A helical minibinder against a DPANN core-binding domain protein

The target was a core-binding (CB) domain-containing protein from the DPANN group: MDIHNYKQRFERSLQRIKDSKEITDDNKKTILNFKDYLLSEGIGIAKIERYLGDVMKFSKMLSKPFSEATEQDIRAIIGKLNQTDLSEETKKTFKIMLRKRNLSL

The starting design, a 94-residue minibinder, was: MSEKDEAERLESARKVLVEEAAEFQEDMEEEEEEDGDDDRRSRRRRRRRRRIVDFLESIADFFAFALNIIRRQSRRQRRREDARERRDDRRRRR

Co-folded model of the target and the binder:
């Protein structure tokens, strides 16, 4: 992958964080501080972009400041991720059963 | 909410993230051993679950960062308070 393309994507990702209306200003500041920390640790730009995307998704699911996150909030988010994974599995199993019925003849 | 309570809450949240990510990873490794074959459904399921593991690990690392900041601030404040106490002790002994 071209390093120049990663830099452009990274800059767009930072701008989306700054412009987001779904994230509190406190959370934006914390996410951008995390970005600076990752850069100072020598982590590559592509990996940092993945980190920031994940934290952005988490921030939207949490819907409150990071400092107010509780163990219960984390378990609820993980529960939603588990339900989504199971739901996708169930949908695929159902599609396979429909194909088998169509092929039985 | 005190700084100690905030740190304890974030540590608990981070621990849950790490534990759940490890459980997801173990489940994926067991499924890979059981599948053993190049099944498209199995490969897509493994990729999706691997993405979930990566997501949880990213958030755990983020909370580790946040904890580090809080702990550094507490250490700096304690050092400042200790220095003030040492200065006050010297003044009183004079």
């Amino acid at each position: 992958m071209d390093i120049h393309n990663y830099k452009q994507r990274f800059e767009r990702s930072l701008q989306r964080i700054k412009d987001s209306k779904e994230i509190t200003d406190d959370n934006k500041k914390t996410i951008l501080n995390f970005k600076d920390y990752l850069l100072s640790e020598g982590i590559g730009i592509a990996k940092i972009e993945r980190y920031l995307g994940d934290v952005m998704k988490f921030s939207k699911m949490l819907s409150k400041p990071f400092s107010e996150a509780t163990e219960q909030d984390i378990r609820a988010i993980i529960g939603k991720l588990n339900q989504t994974d199971l739901s996708e599995e169930t949908k695929k199993t159902f599609k396979i059963m429909l194909r088998k019925r169509n092929l039985s003849l | 909410m005190s700084e100690k309570d905030e740190a304890e809450r974030l540590e608990s949240a981070r621990k849950v993230l790490v534990e759940e990510a490890a459980e997801f990873q173990e489940d994926m490794e067991e499924e890979e051993e059981e599948d053993g074959d190049d099944d498209r459904r199995s490969r897509r399921r493994r990729r999706r679950r691997r993405r979930i593991v990566d997501f949880l690990e990213s958030i755990a690392d983020f909370f580790a960062f946040a904890l580090n900041i809080i702990r550094r601030q507490s250490r700096r404040q304690r050092r400042r308070e200790d220095a003030r106490e040492r200065r006050d002790d010297r003044r009183r002994r004079r």

The site lay mainly on target helices, where hydrophobic F34, V55, F58, F66, I74, I78 and L81 sat alongside acidic D54, D85 and E89. Binder helix 1 ran along the target from S67 to N82, while helix 2 met the aromatic rings and those acids. All structures and changes in binding described here were computed, not measured. Each variant was built on and compared with the current lead, initially the starting design, and all mutations were in the binder.

In silico, A22→G with R49→K left affinity about the same. Position 22 on helix 1 made no lasting contact either way. On helix 2, lysine kept the positive charge but lost arginine's salt bridge to target D85, suggesting that the bridge was dispensable.

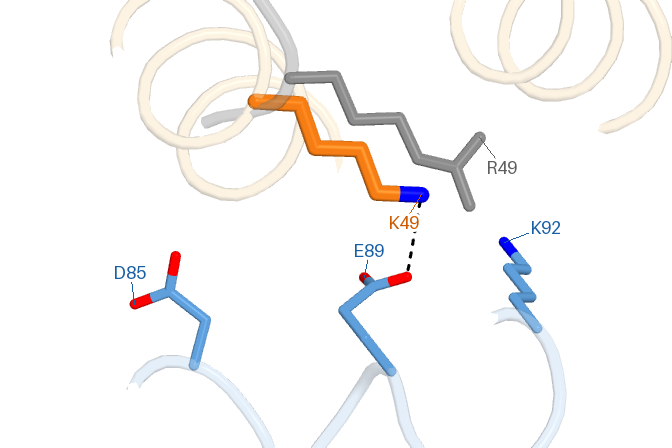
R49→K near target D85, E89 and K92, with the old side chain gray, the new one orange and target residues blue. The close-ups each come from a single predicted structure, whose polar contacts are dashed; the description keeps to bonds found in a majority of the models.

After F24→Q and F65→L, predicted affinity was on a par with the current lead. Glutamine replaced packing against target N82 with a hydrogen bond. Leucine lost target N33 but still covered F34 and Y37, where a smaller hydrophobic side chain apparently sufficed.

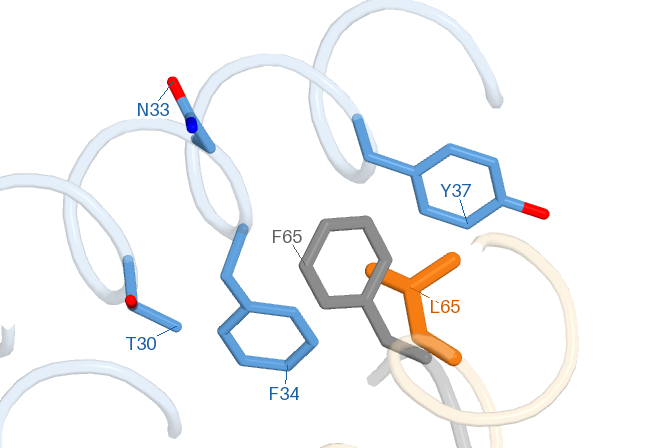
F65→L beside target N33, F34 and Y37.

Next came L10→F, L17→E and D61→E, and computed affinity worsened sharply. Position 10 lost its slight touch on target F66, and glutamate at 17 gave up leucine's packing on target I74, plausibly because charge suits that nonpolar surface poorly. The binder shifted, with position 61 leaving target Y51 for F34 and a salt bridge to R101.

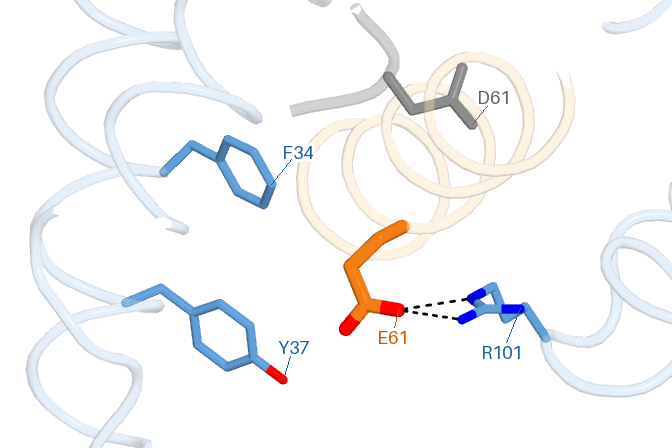
D61→E with target F34, Y37 and R101.

The pair R44→N and F62→Y seemed not to matter for modelled binding. Asparagine removed a positive charge near target K92, without evident benefit. Tyrosine lost target I31 but kept an aromatic ring against T30, F34, V55 and F66.

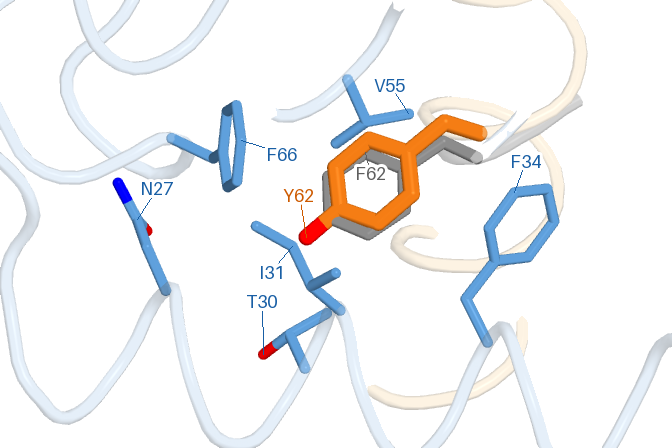
F62→Y among target T30, I31, F34, V55 and F66.

With R41→Y, R49→S and R51→P, predicted affinity fell. Position 41 had only grazed target I96, but 49 and 51 surrendered salt bridges to target D85 and D54, and binder R48 lost its bridge to target E89. Proline, which cannot donate a backbone hydrogen bond, may also have distorted helix 2.

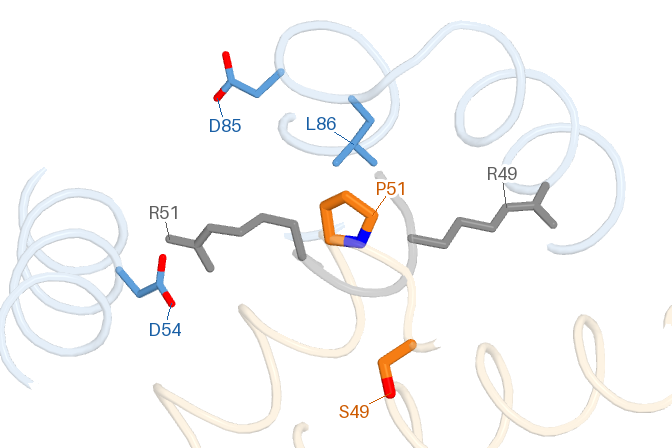
R51→P and R49→S near target D54, D85 and L86.

In silico, R45→F, L56→A and I59→V made little difference to affinity. Salt bridges to target E89 disappeared, alanine scarcely reached target I78, and valine kept target F58 while losing D54 and V55. Binder F55 picked up target I78, perhaps compensating for the smaller side chains.

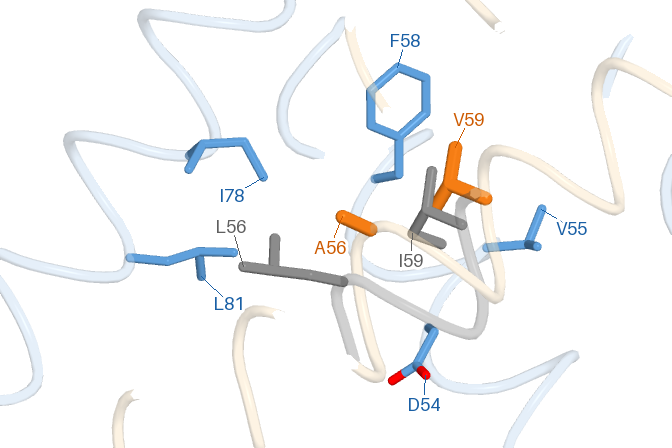
I59→V and L56→A facing target D54, V55, F58 and I78.

After R48→N, I59→D and F62→Y, the binder showed a large predicted loss of affinity. It could not be placed reliably, so its new contacts were unknown. Tyrosine at 62 had been tolerated before. A likelier cause was aspartate at 59, which would put a charge against hydrophobic target V55 and F58, beside acidic D54. Removing the salt bridges from binder R48 to target D85 and E89 may have contributed.

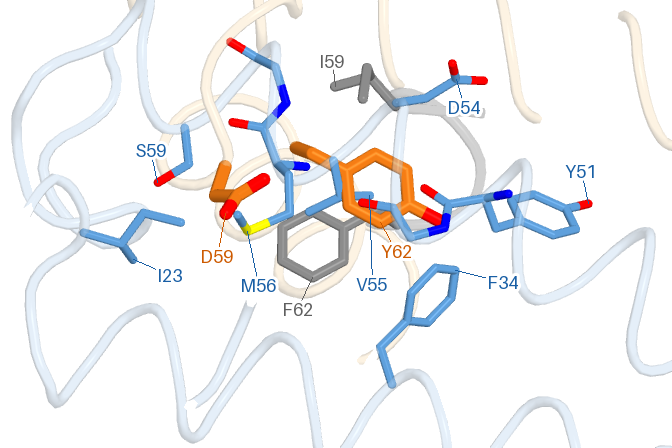
F62→Y and I59→D with target F34, Y51, D54 and V55.

The next variant carried L10→Q, F24→R and I52→L, and its expected affinity was far worse. The binder sat differently, and none of the new side chains held a steady contact. The old ones had packed on target N82 (position 24) or just brushed target F66 (10) and L81 and D85 (52). Such modest contacts did not explain so large a loss.

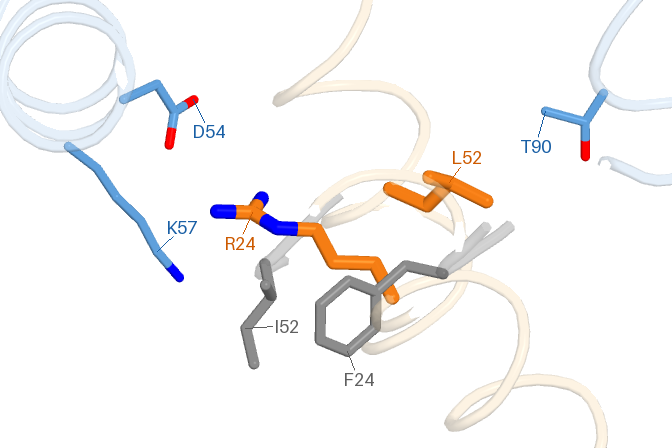
I52→L and F24→R with target D54, K57 and T90.

Together, A13→S, R51→H and I52→H seemed to hurt predicted binding. Serine still packed on target I74, and histidine at 52 packed on target L81 and hydrogen-bonded to D85. Salt bridges to target D54 and E89 were lost, but the contacts did not single out a cause.

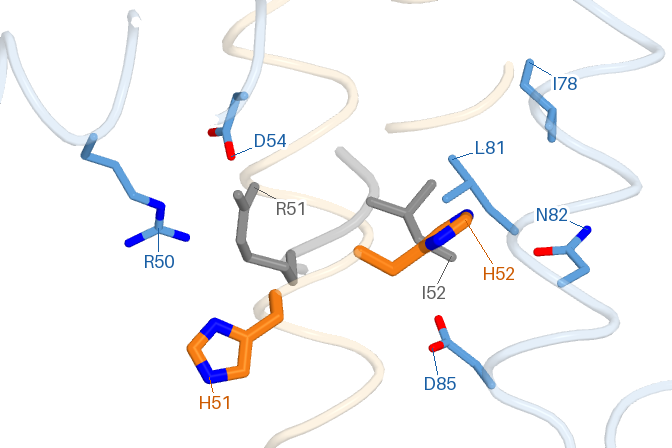
I52→H and R51→H near target D54, L81 and D85.

Through R44→N, R45→Y and R51→W, computed affinity held steady. Positions 44 and 45 ended up without stable contacts, while tryptophan exchanged the salt bridge to target D54 for packing on K57. The bridges to target E89 went too, so lost charge pairs alone probably did not explain the preceding variant.

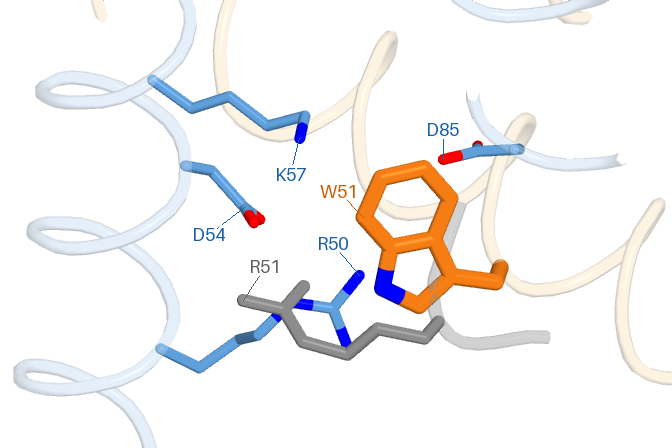
R51→W beside target R50, D54 and K57.

In silico, E20→L with S58→T raised affinity, and this variant became the current lead. On helix 1, glutamate had packed on target I78, whereas leucine lay against R75, whose long aliphatic stem can accommodate a nonpolar neighbour. Threonine kept target Y51 but lost serine's hydrogen bond to D54, and binder F55 gained target I78. Better nonpolar packing may have outweighed the lost hydrogen bonding, though neither mutation was tested alone.

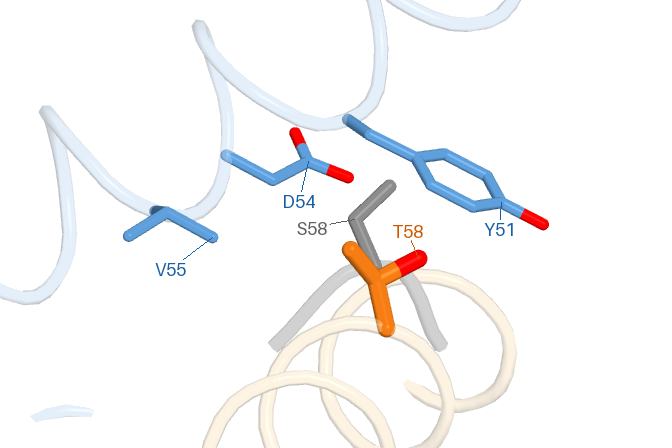
S58→T against target Y51, D54 and V55.

After L17→Y and F55→L, predicted affinity dropped far below the current lead, and the binding arrangement changed. Tyrosine retained target I74 and hydrogen-bonded to the backbone of F66. The ring at 55 had spanned target D54, K57, F58, I78 and L81, whereas leucine reached only D54, a likely source of the loss.

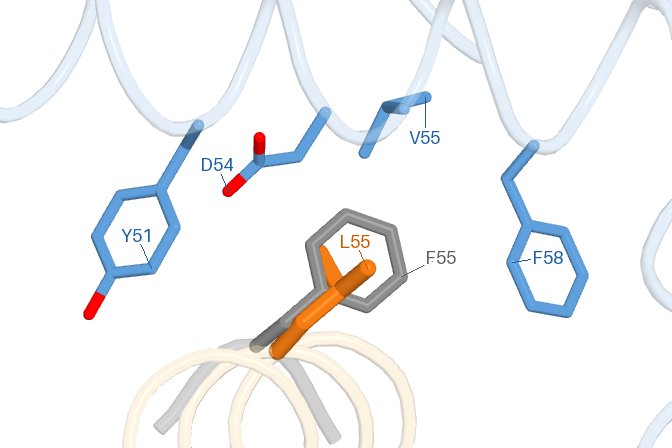
F55→L with target D54, V55 and F58.

Then came F24→T and D61→G, with modelled affinity maintained. Threonine gave up the ring's packing on target I78, while glycine, like the aspartate before it, only skimmed target F34. Neither original side chain appeared essential, and the current lead stayed in place.

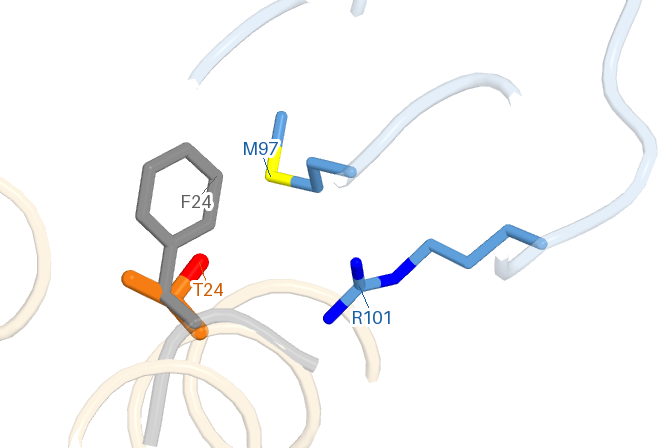
F24→T with target M97 and R101.

The combination of L10→F and R47→Y appeared to weaken computed binding. Phenylalanine packed on target F66 and S67 as leucine had, and position 47 made no lasting contact in either form. Binder R9 lost target S67, so the bulkier ring may have nudged helix 1.

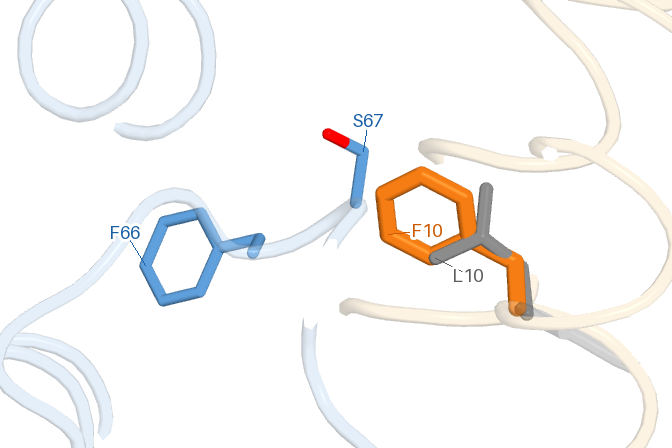
L10→F against target F66 and S67.

With E6→D and I52→V, expected affinity fell. Both mutations shortened a side chain by one carbon. Aspartate still reached target S67, but valine lost isoleucine's packing on target N82, making position 52 the likelier cause.

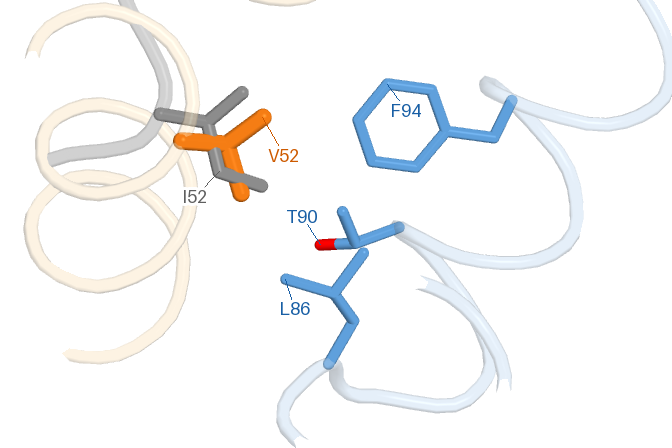
I52→V with target L86, T90 and F94.

In silico, R9→A, V16→T and R48→Q did not appreciably alter affinity. Alanine loosened the contact with target S67, and threonine, shaped much like valine, preserved packing on target E71 and I74. Glutamine kept target L86 and hydrogen-bonded to the backbone of N82, suggesting that position 48 needed no charge.

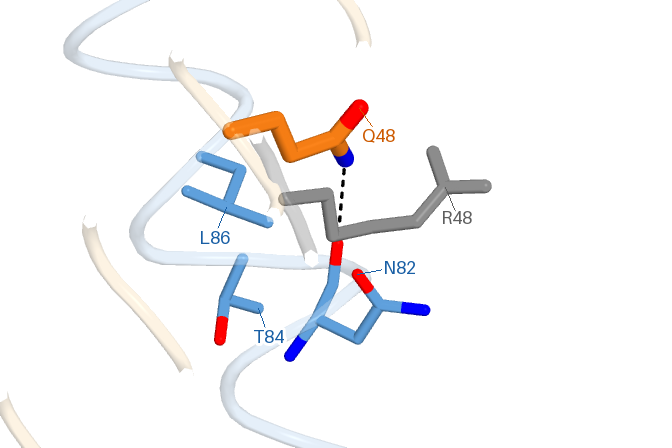
R48→Q beside target N82, T84 and L86.

After L17→F, I59→L and D61→G, the binder gained predicted affinity and became the current lead. Phenylalanine at 17 retained target I74 and also reached F58, leucine at 59 preserved packing on target D54, V55 and F58, and position 61 still only grazed target F34. The added aromatic contact was a plausible explanation, although no variant isolated it.

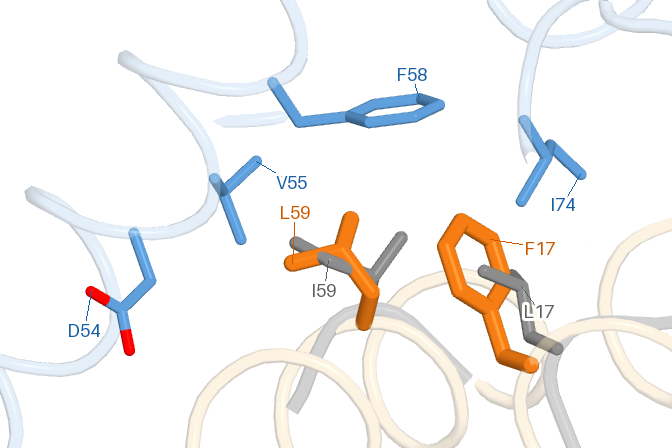
I59→L and L17→F around target D54, V55, F58 and I74.

R48→Y and F63→Q followed, and computed affinity was far worse, with no trustworthy placement of the binder. Arginine had rested on target L86, and phenylalanine on target F58 and F66. A polar amide probably suited those rings poorly, though the bulky tyrosine could have shared the blame.

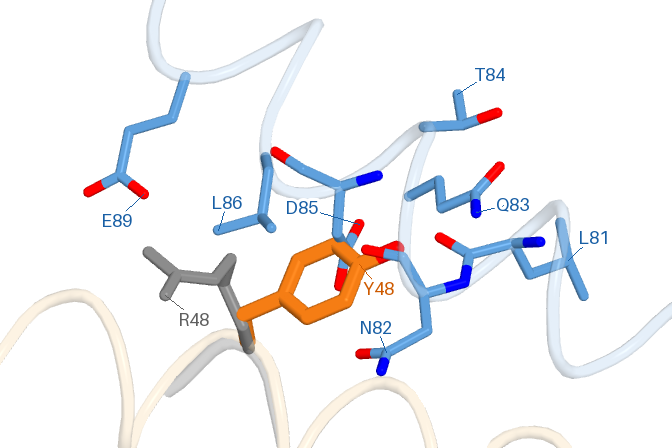
R48→Y near target N82, D85, L86 and E89.

The best design overall carried L17→F, E20→L, S58→T, I59→L and D61→G, and was predicted to bind better than the start, through a confidently modelled interface: MSEKDEAERLESARKVFVELAAEFQEDMEEEEEEDGDDDRRSRRRRRRRRRIVDFLETLAGFFAFALNIIRRQSRRQRRREDARERRDDRRRRR

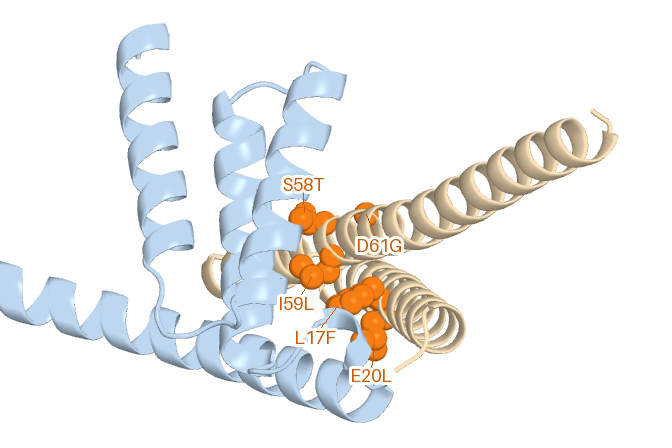
The final complex, with the target pale blue, the binder pale orange and side chains that differ from the start as orange spheres.

Since mutations always came in groups, the preferences at single positions remained inferences. The predictions favored a hydrophobic binder face centred on target F58, with phenylalanine at binder positions 17, 55 and 63 and an aliphatic side chain at 59. Around target F34, they accepted either phenylalanine or tyrosine at binder 62 and phenylalanine or leucine at 65. They also favored pairing binder L20 with T58, and keeping L10 and I52, since every variant that replaced either of the latter fared worse. Peripheral salt bridges and the side chains at binder 24 and 61 looked negotiable. The changes to avoid were charge at binder 17 or 59, a polar residue at 63, a smaller one at 55, proline within helix 2 and possibly tyrosine at 17.